Biochemist: The target is the PTS mannitol transporter subunit IIC from Sporolactobacillus, or possibly one domain of it, and the binder is a 67-residue minibinder.

Target: MENKTYGVLNVDLITVHLHATRKHEALTELTKMLADHNYIKNENDFIKSIISREKNGSTALGFGLVIPHGESKVVSRSILAIGISQHDVQWATPDDVPIRVIVLLAINSNRMNDFRIHQMQQVVSKLADEELINKLKSAGTKHEVIRLLTENE

Starting binder: SEEEEAKEAFRLEAFKEIPDLLDELVLVLRRLRRAGPEEVEKRREHRERIQQIKDRIDELLGMVRAL

What is the site like?

Structural biologist: It combines nonpolar target residues, including Leu61, Ile67, Ile107, Ile117 and Val124, with polar ones such as Arg53, His69 and Gln121. The binder's first helix makes most of the contacts, and its second meets the target around Asp114 to Gln121. All structures and binding changes here are computed, not measured. Each mutant is built on, and compared with, the best binder so far, the parent.

Biochemist: What does Val26 to Tyr do, in the binder's first helix?

Structural biologist: Computed binding goes down. Val26 rests against target Thr59, Ile67 and His69, where a large ring may not fit, although the mutant cannot be placed reliably.

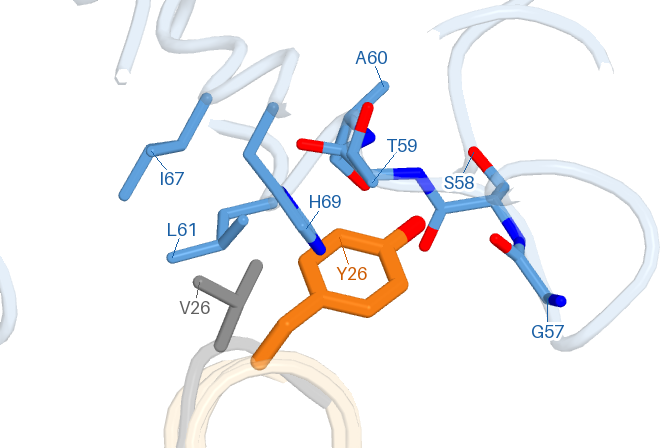
Val26 to Tyr, overlaid on the parent's pose near target Thr59, Ile67 and His69, with the old side chain gray, the new orange and target residues blue. Only one of the repeated predictions is pictured each time, with dashes for its possible hydrogen bonds; the text goes by what most predictions agree on, which may be fewer bonds.

Biochemist: And Leu29 to Phe, a turn further along?

Structural biologist: That is a poorer predicted binder, with an uncertain pose. Leu29 lies against target Val124 and Ala128, which may accommodate a rigid ring badly.

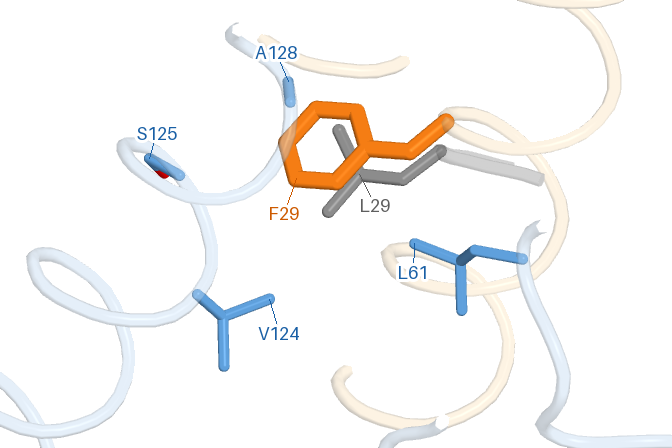
Leu29 to Phe beside target Val124, Ser125 and Ala128.

Biochemist: What about Val26 to Asp?

Structural biologist: It is predicted to be deleterious. No dependable pose emerges, but burying a charge beside target Ile67 is probably costly. Valine seems to suit this spot in both size and chemistry.

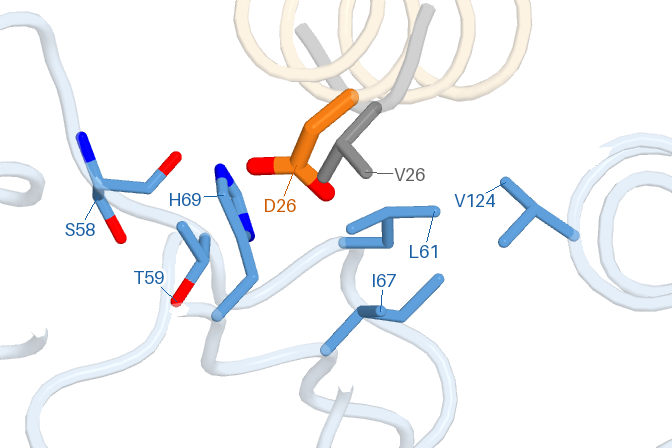
Val26 to Asp, overlaid on the parent's pose near target Thr59, Ile67 and His69.

Biochemist: Phe15 to Leu, earlier in that helix?

Structural biologist: The replacement is predicted to be neutral, so the parent stays. Phenylalanine meets target Arg111 and Met112, while leucine keeps only Met112. New contacts elsewhere, with target Asn56 and Leu61, may compensate.

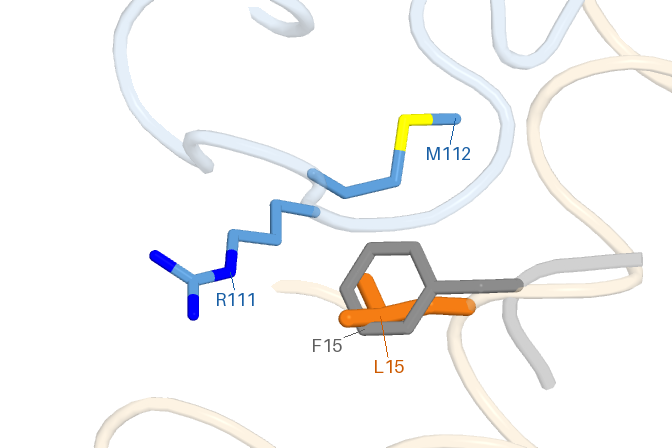
Phe15 to Leu beside target Arg111 and Met112.

Biochemist: How does Leu29 to Lys fare?

Structural biologist: Computed binding goes up, and this becomes the parent. Lysine trades target Val124 and Ala128 for Ser125, a plausible neighbour for a flexible chain with a polar tip. The whole binder also shifts: Phe15 gains target Ser109, Pro19 swaps target Glu71 for His69, and Val26 gains target Leu61, while Asp23 and Leu25 lose target Arg53 and Val124, respectively. The benefit may come from that repositioning.

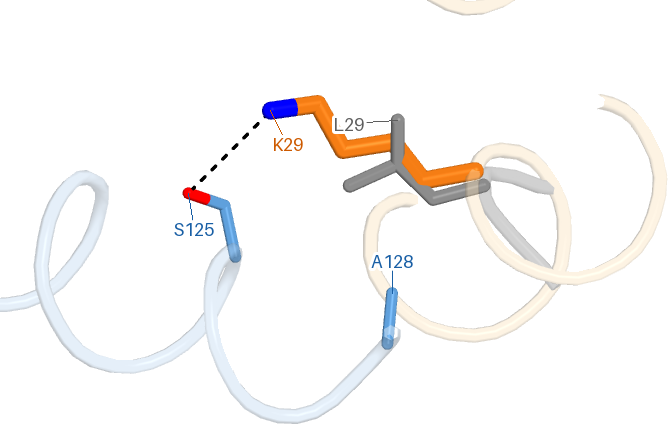
Leu29 to Lys near target Ser125 and Ala128, with the old binder overlaid on the new pose.

Biochemist: In the second helix, what about Arg65 to Tyr?

Structural biologist: Computed binding goes down sharply. Arg65 has no consistent target partner in this parent and the mutant's placement is unclear, so contacts do not explain it.

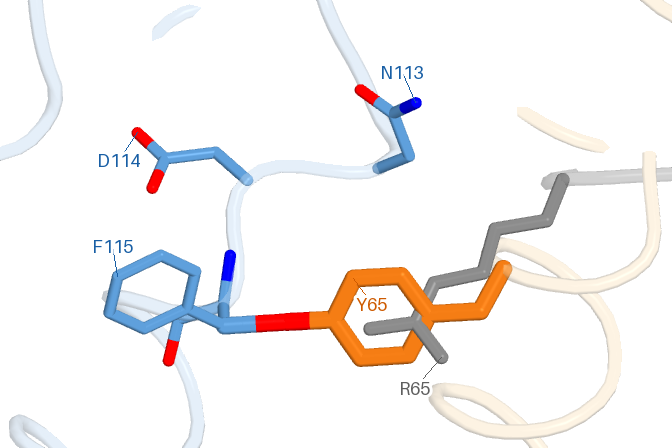
Arg65 to Tyr near target Asn113, Asp114 and Phe115.

Biochemist: And Glu8 to Ala, early in the first helix?

Structural biologist: It is a far poorer predicted binder, without a reliable pose. Glu8 only grazes target Asn110, which hardly accounts for so large a loss.

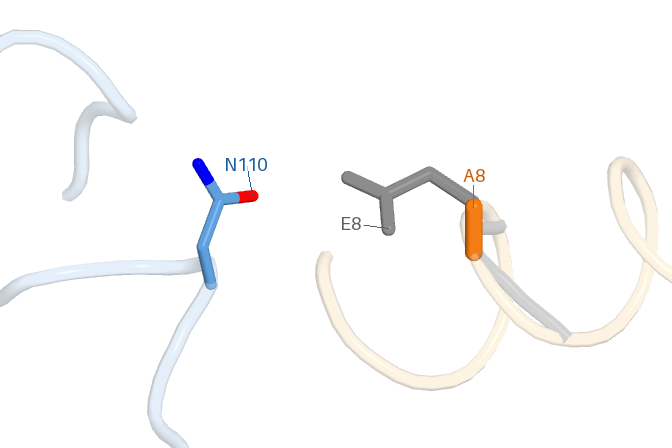
Glu8 to Ala, overlaid on the parent's pose near target Asn110.

Biochemist: What happens with Phe15 to Trp?

Structural biologist: That is predicted to be strongly deleterious. Phe15 now sits among target Glu71, Ile107, Ser109 and Ile117. The larger indole may crowd them, though its position is unresolved.

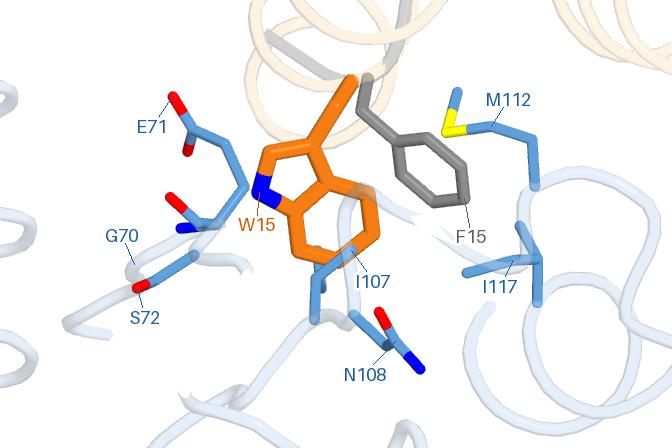
Phe15 to Trp, overlaid on the parent's pose near target Glu71, Ile107 and Ile117.

Biochemist: How does Val26 to Tyr behave in this parent?

Structural biologist: Computed binding goes down steeply. Val26 now touches target Leu61, Val124 and Ala128, and tyrosine again yields no trustworthy pose. It seems too bulky in either setting.

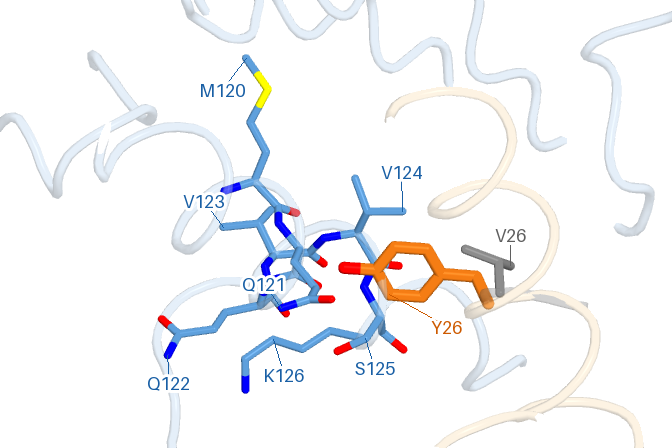
Val26 to Tyr, overlaid on the parent's pose near target Gln121, Val124 and Ser125.

Biochemist: And Arg65 to Ile?

Structural biologist: This is a much poorer predicted binder, and its placement is uncertain. Again, no steady contact exists to lose. Both isoleucine and tyrosine remove a positive charge, which might matter near target Asp114.

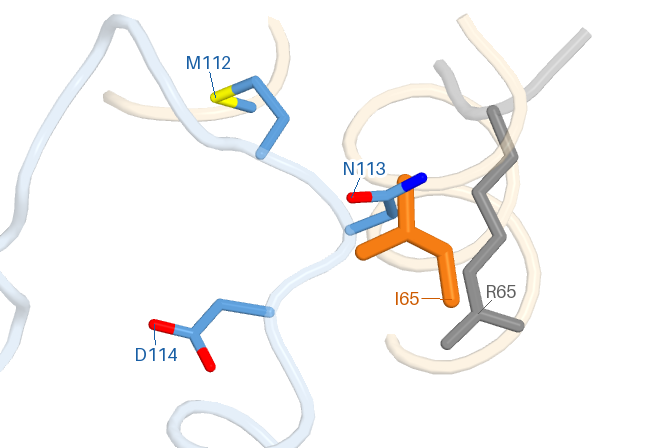
Arg65 to Ile, overlaid on the parent's pose near target Met112 and Asp114.

Biochemist: What about Phe15 to Met?

Structural biologist: Computed binding goes up greatly, making this the parent. Of the ring's partners, target Glu71, Ile107, Ser109 and Ile117, methionine keeps only Ser109, so contacts alone do not explain the gain. A flexible, unbranched chain may settle more easily than rings or leucine, although leucine's result comes from the earlier pose.

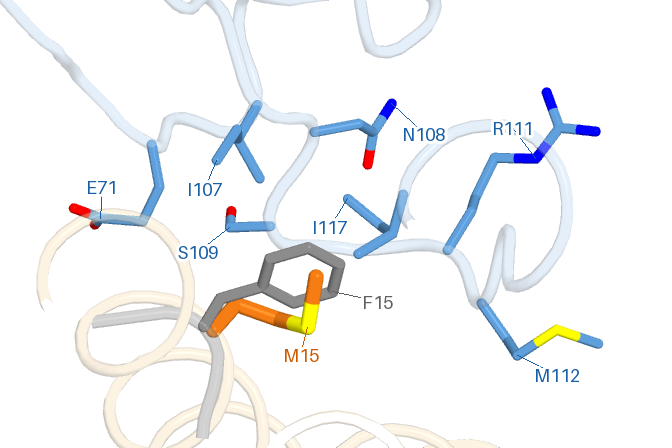
Phe15 to Met among target Glu71, Ile107, Ser109 and Met112.

Biochemist: Lys54 to Tyr, in the second helix?

Structural biologist: It is predicted to be beneficial and is carried forward. Lysine only brushes target Gln121, whereas tyrosine lies against it, perhaps because a ring offers a broader surface. Binder Leu61 also gains target His118.

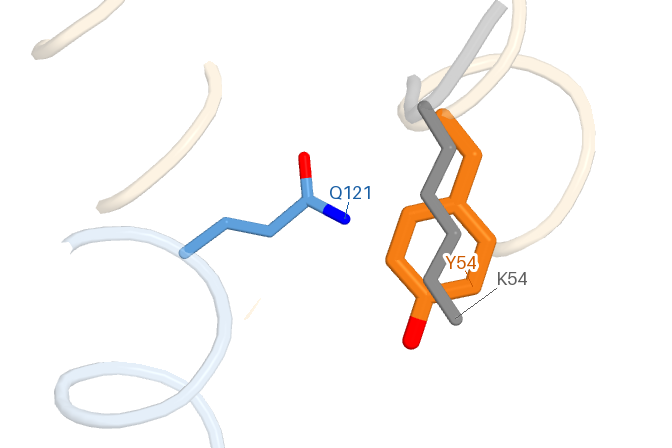
Lys54 to Tyr beside target Gln121.

Biochemist: What if Met15 to Pro, Leu61 to Arg and Arg65 to Tyr come together?

Structural biologist: Computed binding goes down a long way, and no clear pose remains. In this parent, Met15 meets target Glu71, Ile107, Ser109 and Met112; binder Leu61 meets target Met112, Asp114, Ile117 and His118; and Arg65 forms a salt bridge with target Asp114. Proline could distort the helix, arginine adds charge at a partly nonpolar patch, and tyrosine cannot form the bridge. Their effects cannot be separated here.

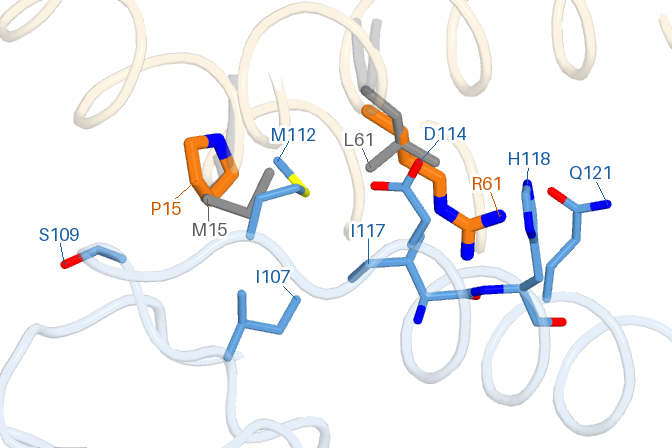
Leu61 to Arg and Met15 to Pro, overlaid on the parent's pose near target Ile107, Met112 and Ile117.

Biochemist: And Leu22 to Lys, midway along the first helix?

Structural biologist: The mutant is a far poorer predicted binder. Leu22 contacts target Gln121, with the target's nonpolar Met120 and Val124 nearby. A charge may be unwelcome there, but the pose is too uncertain to tell.

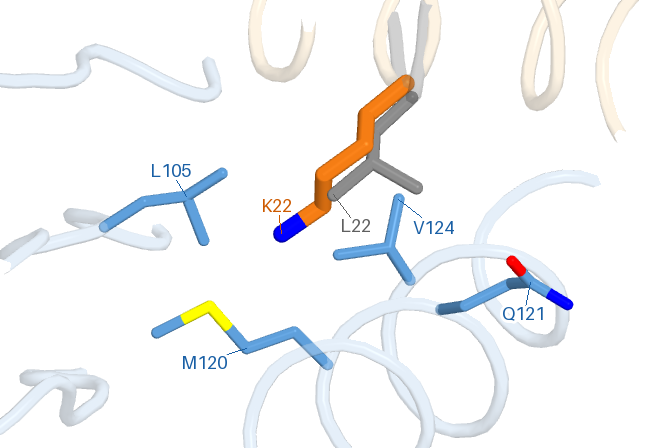
Leu22 to Lys, overlaid on the parent's pose near target Met120, Gln121 and Val124.

Biochemist: How about Pro19 to Ala, Leu22 to Phe and Asp23 to Leu together?

Structural biologist: They give a better predicted binder, and all are kept. Ala19 retains target His69 but loses proline's contacts with target Glu71 and Ile107. Phe22 adds target Met120 to Gln121. Leu23 gives up aspartate's hydrogen bond to target His69 and nestles against target Thr59, Leu61, Ile67 and His69. Elsewhere, Leu12 takes over target Ser109 from Met15, Arg30 gains target Glu130, and Arg30 and Arg34 leave target Phe63. Fuller nonpolar burial and a more regular helix may help, but no single replacement can be credited.

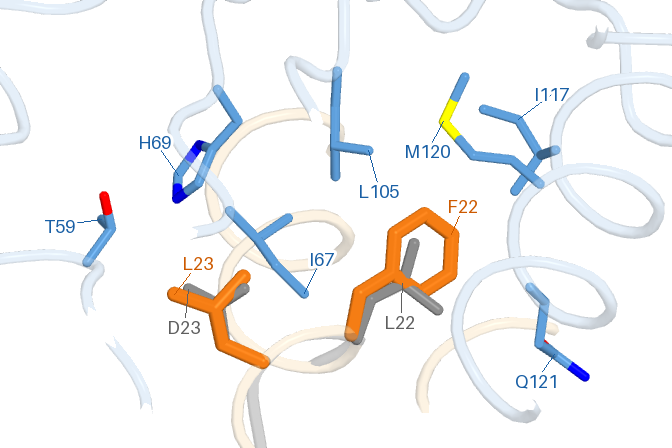
Asp23 to Leu and Leu22 to Phe near target Thr59, Ile67, His69, Met120 and Gln121.

Biochemist: And Glu8 to Asp with Ala19 to Gln and Leu61 to Phe?

Structural biologist: That combination is predicted to be deleterious. Glu8 skims target Lys73 and Asn110, while Asp8 skims only the latter. Gln19 adds target Ile107 to His69. Phe61 keeps target Asp114 and Ile117 but exchanges His118 for Met112. These contacts point to no obvious culprit.

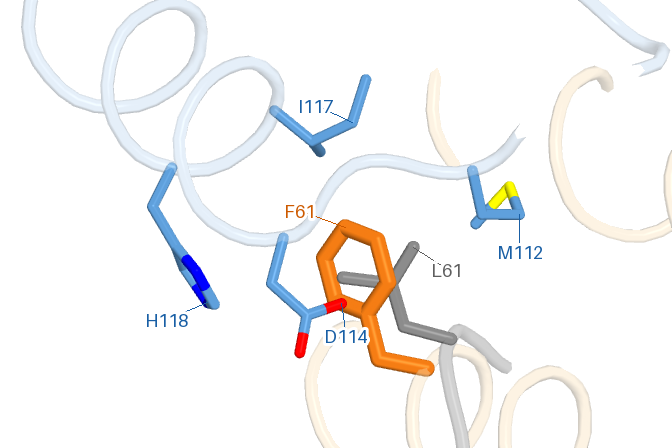
Leu61 to Phe among target Met112, Asp114, Ile117 and His118.

Biochemist: What about Asp20 to Glu, Tyr54 to Val and Leu60 to Ile?

Structural biologist: Computed binding is about unchanged, so the parent stays. Glu20 preserves the salt bridge to target Arg53 and the hydrogen bond to target His69. Val54 scarcely reaches target Gln121, and neither residue at binder position 60 makes a lasting target contact. New contacts with target Ile117, Leu127 and Ala128 may offset the lost ring.

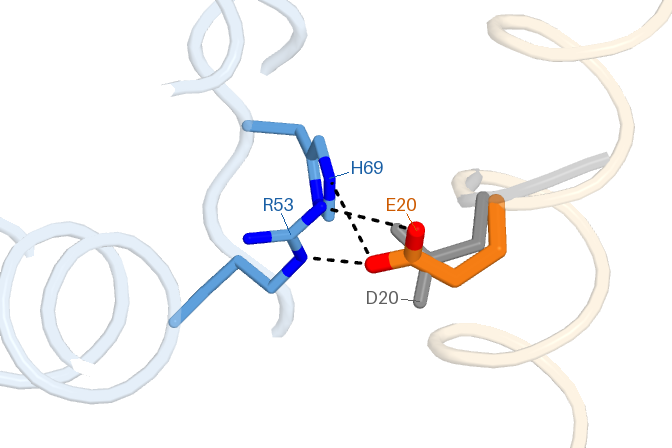
Asp20 to Glu beside target Arg53 and His69.

Biochemist: Which design is best overall?

Structural biologist: The one carrying Phe15 to Met, Pro19 to Ala, Leu22 to Phe, Asp23 to Leu, Leu29 to Lys and Lys54 to Tyr. It is a far better predicted binder than the start, with a confidently modelled interface.

Its sequence: SEEEEAKEAFRLEAMKEIADLFLELVLVKRRLRRAGPEEVEKRREHRERIQQIYDRIDELLGMVRAL

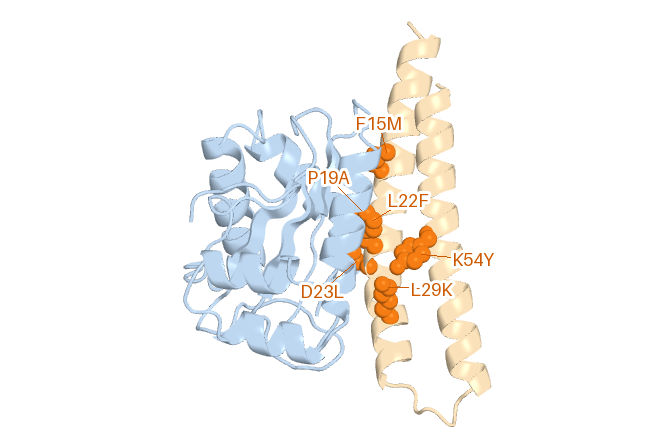
The final complex, with the target pale blue, the binder pale orange and side chains that differ from the start as orange spheres.

Biochemist: So what does this target want from a binder?

Structural biologist: The predictions favor a nonpolar face on the first helix: flexible Met15 by target Ile107, compact Val26 by target Val124, and, as a group, Ala19, Phe22 and Leu23 across target His69, Met120 and Ile67. Polar residues border it, with Lys29 at target Ser125, and Asp20, Arg33 and Arg34 bridging to target Arg53, Asp129 and Glu130, respectively. On the second helix, they favor Tyr54 against target Gln121, Leu61 against target Ile117, and Arg65 near target Asp114.

In the binder, they disfavor tryptophan at 15, tyrosine at 26, phenylalanine at 29, lysine at 22 and aspartate at 26. They also argue for keeping Glu8 and Arg65, whose replacement can lower computed binding greatly even when they make little contact.